The target was a spore photoproduct lyase family protein from Bacillus.

Target sequence: GKTRFRFSVNADYVIKNFEPGTSPLANRIEAAGKIARAGYPLGFIVAPIYLHEGWQDGYYHMFERLDAELPLDVRDDITFEFIQHRFTKPA

Starting minibinder: QDVFADVTDGTRTSAVARDADGNELLRYTVLRYRDAAGRVRRRMRLDLSERAKEAGQLAFRVPWPPPVRARQ

This is the structural model for those sequences.
């Protein structure tokens, strides 16, 4: 089988505030979409899960964007890896 | 807020990360439904147990759509 391509994603709040200088979520999703259209299975890594204020909604919206932007035929073969740190807490 | 509340005819499935004793650490729930155009759509929600909020690190790999269990 083909090699699974893995992309780091996170909630917009996390990328903006804790990953300055990295690509915004939309660009990461676009890149993932190109790889998926080339026929490769996708994986996403959420590292770490941050419990920022509104974190549950933040992750819901991240998933909503993934669902809206990725090709329909690859979504049944996507994996997620979730990593949580004790340094993340509700604000 | 229940982000699934406006969909009444979807299928909900969950995948759960557990510690060695079987206690829930993280749950992700997928609502799979068809929109008005007949396309399959998904909504997803993460839940963390209090144990997971206290853990040093947690790693959990799952398929995006967990297997759908048929009901009669």
């Amino acid at each position: 089988g083909k090699t699974r391509f893995r992309f780091s994603v996170n909630a917009d709040y996390v990328i903006k505030n804790f990953e300055p200088g990295t690509s915004p979520l939309a660009n990461r999703i676009e890149a993932a979409g190109k790889i998926a259209r080339a026929g490769y299975p996708l994986g996403f890594i959420v590292a770490p899960i941050y419990l920022h204020e509104g974190w549950q909604d933040g992750y819901y919206h991240m998933f909503e964007r993934l669902d809206a932007e990725l090709p329909l035929d690859v979504r049944d073969d996507i994996t997620f890896e979730f990593i949580q740190h004790r340094f993340t807490k509700p604000a | 807020q229940d982000v699934f509340a406006d969909v009444t005819d979807g299928t909900r499935t969950s995948a759960v990360a557990r510690d060695a004793d079987g206690n829930e650490l993280l749950r992700y729930t997928v609502l799979r439904y068809r929109d008005a155009a007949g396309r399959v759509r998904r909504r997803m929600r993460l839940d963390l147990s209090e144990r997971a909020k206290e853990a040093g690190q947690l790693a959990f790999r799952v398929p995006w759509p967990p297997p759908v269990r048929a009901r009669q």

All structures and binding effects were computed, not measured.

The first step was R39H+G56F+V62A. Binder R39 had touched target L72, while G56 and V62 made backbone hydrogen bonds to target R86 and F80. Scored against the parent sequence, the variant was predicted to bind far worse. It had no reliable pose, so contacts could not explain the loss.

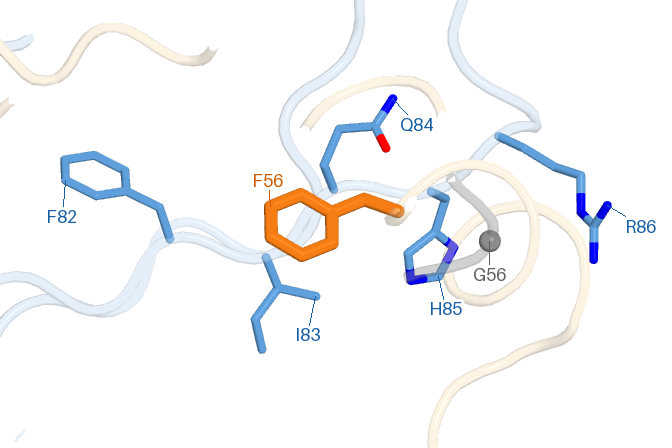
G56F overlaid on the parent's pose near target F82 to R86, with old side chains gray, new ones orange and target residues blue. The close-ups each come from a single predicted structure, whose polar contacts are dashed; the discussion ignores those that don't recur across predictions.

Next came K53F+L58Y+W64F. Binder K53 had rested on target L51, L58 on Q84, and W64 among L66, D67, I78 and F80. Predicted binding trailed that of the parent sequence. F53 reached additional residues, but Y58 and F64 lost backbone hydrogen bonds to target Q84 and I78, perhaps loosening the pairing between the chains.

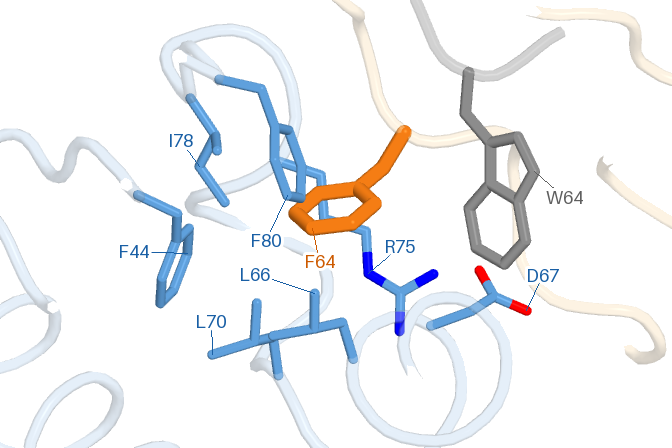
W64F among target L66, L70, I78 and F80, with the old binder overlaid on the new pose.

L46I+W64Y revisited W64 and changed L46, which lay against target Y59, F63 and F82. The pair left predicted binding about unchanged. I46 touched target W55 and F82, while Y64 kept I78, F80 and the backbone bond to I78, which may have sufficed.

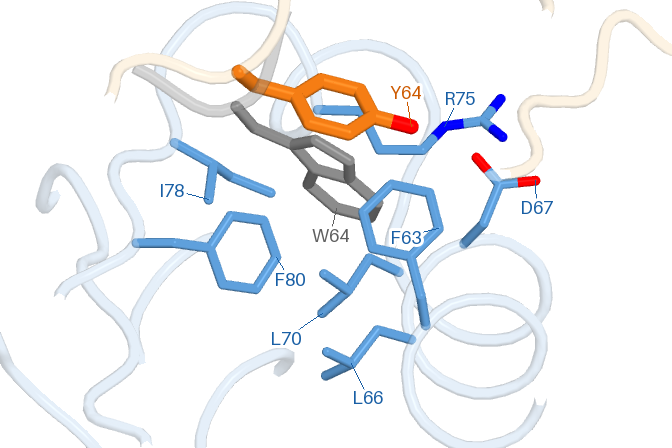
W64Y near target R75, I78 and F80.

R41W+A55D replaced a binder arginine salt-bridged to target D67 and an alanine grazing target Q84 to R86. The model indicated impaired binding. Neither new residue held a steady contact. Binder R42 took over the D67 bridge, but G56 lost its backbone bond to target R86, a possible cost.

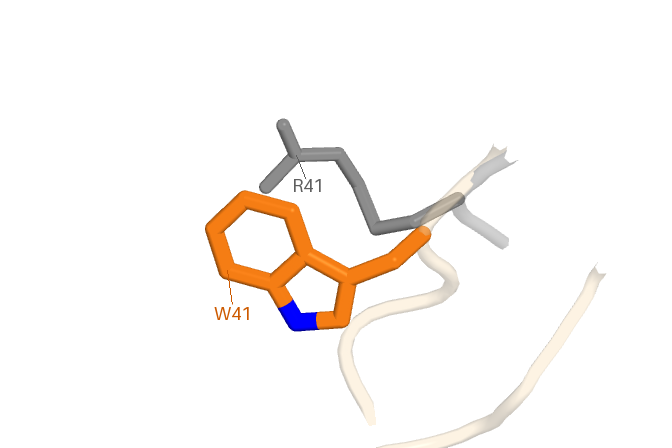
R41W with the old binder overlaid on the new pose and no target residue close enough to draw.

R41Q+F60V removed the same salt bridge and shrank F60, whose backbone bonded to target F82. Predicted affinity held steady. V60 preserved that bond and binder R42 again picked up target D67, suggesting that R41 was dispensable and had not alone caused the previous loss.

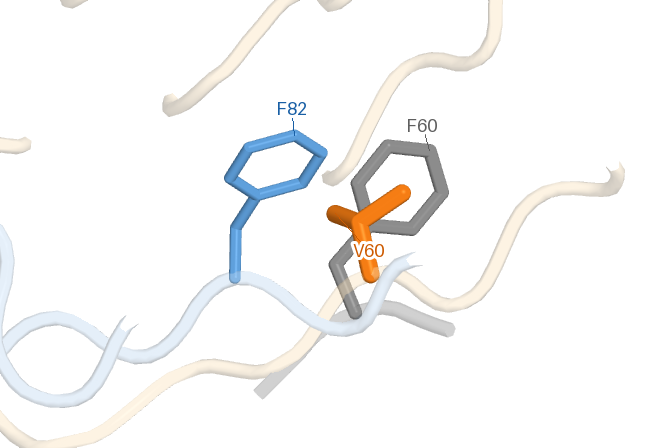
F60V beside target F82.

R43F+E54T changed an arginine lying on target Y60 and a glutamate brushing target R86. The variant's modelled binding was judged worse. F43 still lay on Y60, while T54 made no lasting contact. Binder R42 also traded target D76 for D67, but the previous step had tolerated that, leaving the cause unclear.

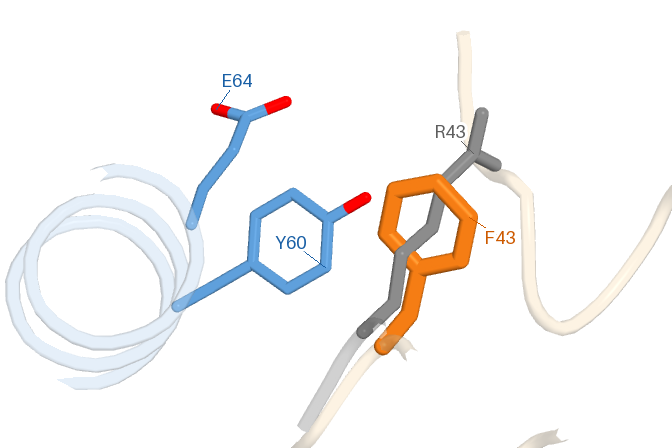
R43F near target Y60 and E64.

In R39M+L48A, the outgoing arginine had touched target L72 and the leucine had touched L51 and W55. Predicted binding resembled that of the parent sequence. M39 let go of the target and A48 retained both partners, so neither original side chain seemed essential.

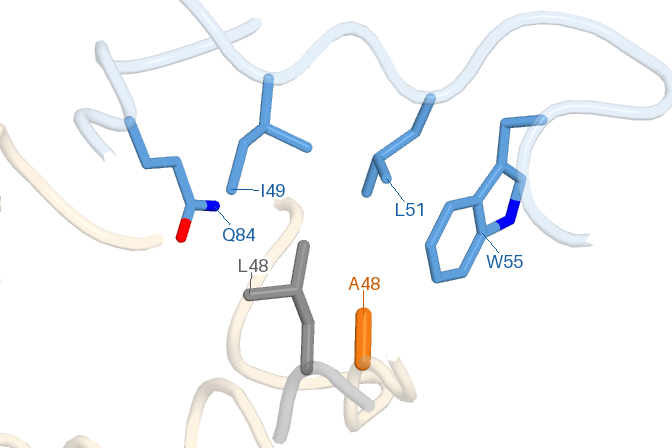
L48A near target I49, L51, W55 and Q84.

R39Y+L58M again varied the contact with target L72, along with the leucine that packed and backbone-bonded against target Q84. These swaps made little difference to predicted binding. Y39 and M58 reproduced the old contacts, flexible methionine apparently standing in well for leucine. The starting design remained the parent sequence.

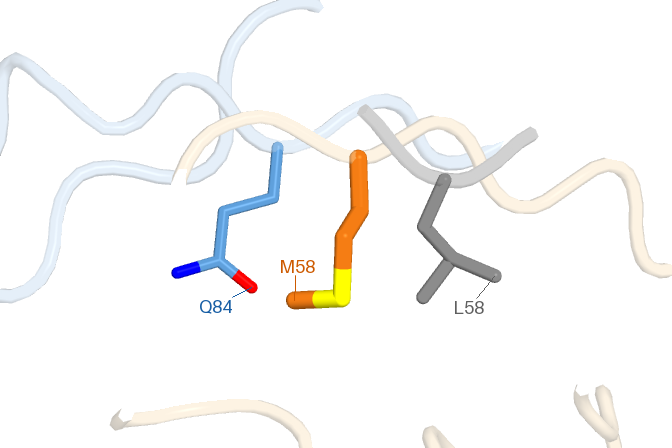
L58M beside target Q84.

The next step was E54R+G56D+A59R. Binder E54 had skimmed target R86, G56 had bonded to its backbone, and A59 had scarcely reached F82 and I83. The model returned improved binding, and all three swaps were carried forward. R59 packed on target E81 and I83 and formed a salt bridge with E81. D56 kept the backbone bond and put a negative charge near R86, which R54 only grazed. Better charge matching plausibly helped, though no swap was tested alone.

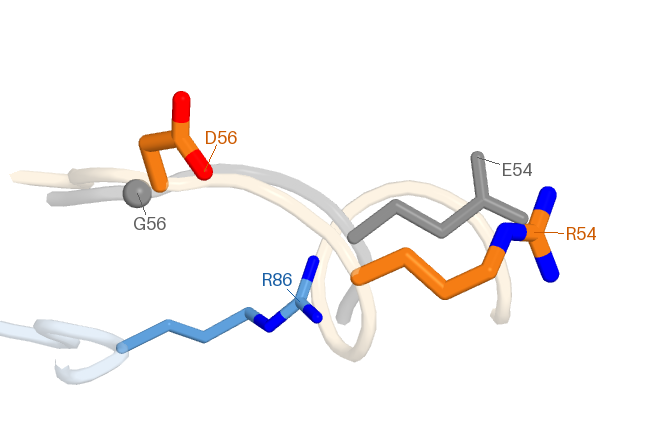
G56D and E54R near target R86.

Q57R+L58H altered a glutamine lightly touching target Q84 and H85 and the leucine resting on Q84. Under these swaps, predicted affinity went down. R57 packed on H85, while H58 kept the backbone bond but lost the packing. Histidine may have covered Q84 less well than leucine or methionine.

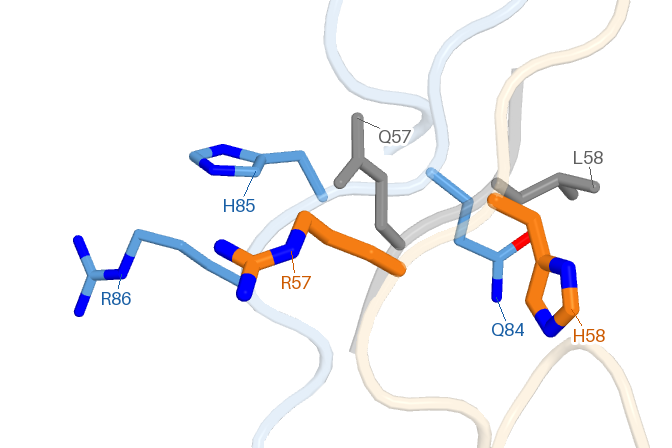
L58H and Q57R near target Q84, H85 and R86.

M44Y+D56P+R59A changed the methionine on target F63, the aspartate backbone-bonded to R86 and the arginine bridging to E81. Against the parent sequence, computed binding was judged worse. Y44 gained a hydrogen bond to target D67, but A59 gave up the salt bridge and P56, which has no backbone NH, lost the R86 bond. Those losses probably outweighed the gain.

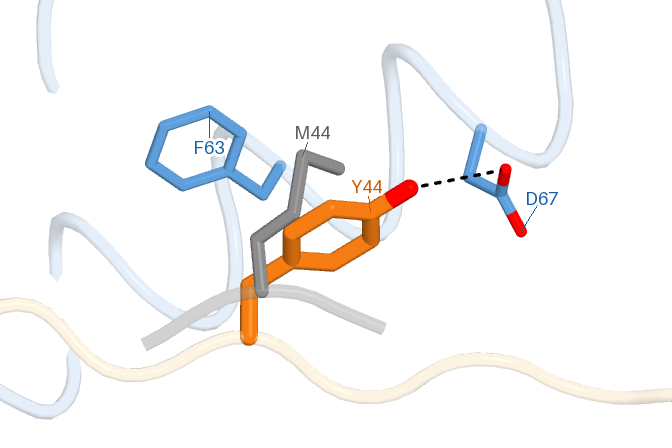
M44Y beside target F63 and D67.

In L26W+R54Y+Q57R, the leucine had packed on target F82, while R54 and Q57 sat at the fringe of target Q84 to R86. Predicted binding fell far behind that of the parent sequence. W26 held no steady contact, and Y54 and R57 stayed marginal. Tryptophan may have been too bulky for the leucine's place, although Q57R had also featured in an earlier loss.

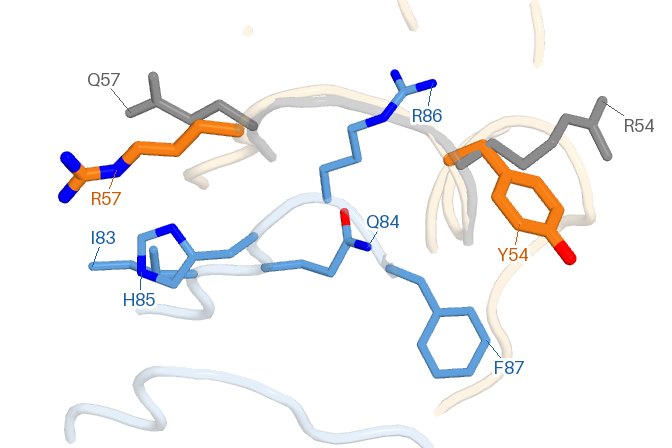
Q57R and R54Y near target I83 to F87.

R12V+P65N replaced two residues with no steady target contact in the parent sequence. The pair strengthened predicted binding and was kept. V12 stayed off the interface, while N65 hydrogen-bonded to target D76. Binder Y28, V62 and W64 also gained packing on target F80, F82 and L70, respectively. Removing proline may have let the loop settle closer, though a contribution from V12 could not be excluded.

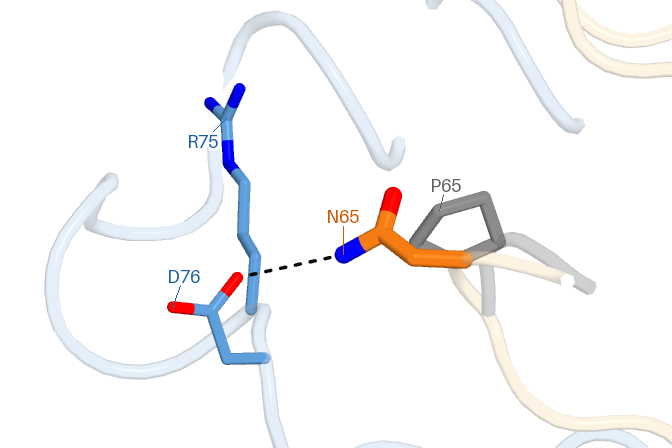
P65N near target R75 and D76.

A17P+A55M changed two loop alanines, the first without steady target contact and the second just reaching target Q84 and R86. The model pointed to improved binding, and both swaps joined the parent sequence. M55 took over the backbone bond to R86 from D56, which now hydrogen-bonded to target H85, and Q57 paired with the backbone of target Q84. The gain seemed to reflect a better-seated loop. P17 made no contact but might have stiffened the binder.

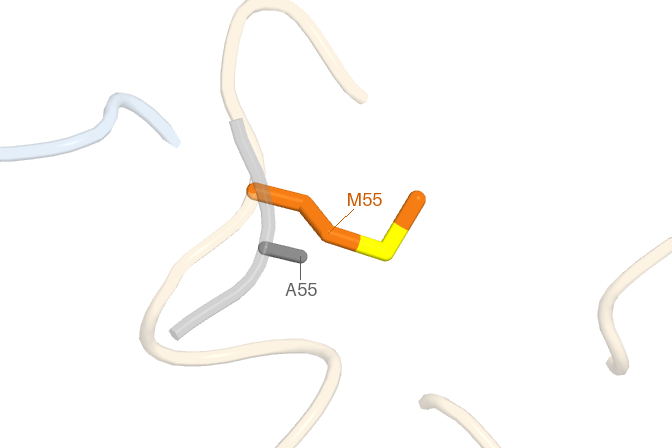
A55M, with no target residue close enough to draw.

A52Q+R54Q acted on the binder's helix, where A52 bonded through its backbone to target Q84 and R54 brushed R86. Predicted affinity dropped sharply. Q52 lost the bond, Q54 remained peripheral, and binder L26 and Y28 lost packing on the target's phenylalanines. A larger residue at 52 may have displaced the binder, though R54 had also been replaced in another steep loss.

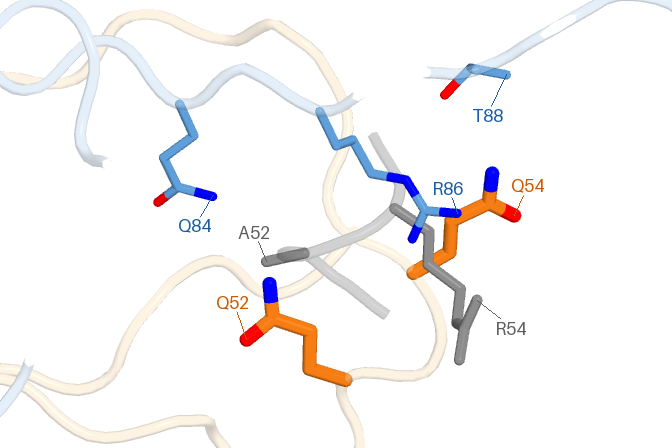
R54Q and A52Q near target Q84, R86 and T88.

V3T+A52H+R61K changed the same alanine, a valine on target Y60 and an arginine salt-bridged to target E81. The variant's modelled binding was judged far worse. T3 stayed on Y60, but H52 lost the Q84 bond, and K61 left E81 for T79 while remaining near the like-charged target R6. Crowding at 52 and the broken bridge were both plausible causes.

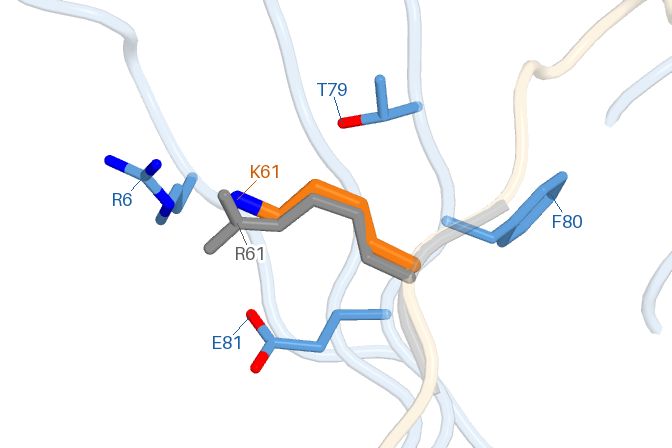
R61K near target R6, T79, F80 and E81.

V3P+W64F altered the valine on target Y60 and the tryptophan now nestled among target F44, L66, D67, L70, I78 and F80. Predicted binding was weaker than that of the parent sequence. P3 retained Y60. F64 kept I78, its backbone bond and F80, and reached L72, but left the rest. The smaller ring probably filled the pocket less well, although tyrosine had been tolerated alongside L46I.

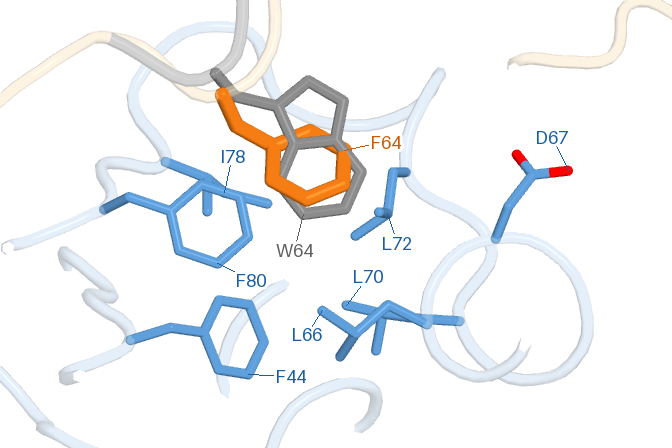
W64F among target F44, L66, L70, L72, I78 and F80.

V40I+L46F enlarged a valine with no steady target contact and the leucine on target F63 and F82. The swaps weakened predicted binding. I40 grazed target L72 and F46 added I49, W55 and Y59, but binder R42 lost its bridge to target D67 and M55 its backbone bond to R86. The ring may have wedged the partners apart where leucine and isoleucine had fitted.

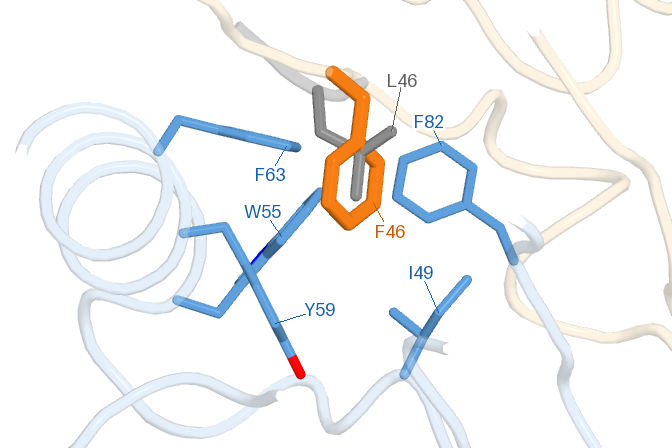
L46F among target I49, W55, Y59, F63 and F82.

The best design carried R12V+A17P+E54R+A55M+G56D+A59R+P65N. It was predicted to bind far better than the starting design, with a confidently modelled interface.

Final sequence: QDVFADVTDGTVTSAVPRDADGNELLRYTVLRYRDAAGRVRRRMRLDLSERAKRMDQLRFRVPWNPPVRARQ

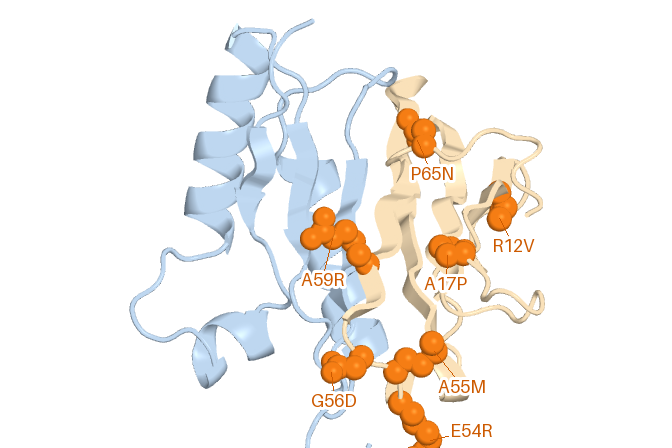
The final complex, with the target pale blue, the binder pale orange and the changed side chains as orange spheres.

Overall, the predictions favored a binder whose residues 55 to 64 paired backbone to backbone with target R86, Q84, F82, F80 and I78. Beside that pairing, hydrophobic binder residues L26, Y28, M44 and L46 covered the patch formed by target F63, F80 and F82, and W64 filled the neighboring pocket. Aliphatic side chains suited 46 and 58, and a small alanine suited 52. The preferred polar residues were arginine at 42 for target D67, arginine at 59 and 61 near I83 and E81, and aspartate at 56 beside H85 and R86. N65 was retained, though its bond to target D76 did not persist. Positions 39, 41, 48 and 60 tolerated some change.

The predictions argued against bulk at 26, 46 and 52, rings at 56 and 58, arginine at 57, lysine at 61, phenylalanine at 64 and replacing R54, though each was tried only alongside other swaps. They tended to favor new contacts that left the backbone pairing and hydrophobic packing intact.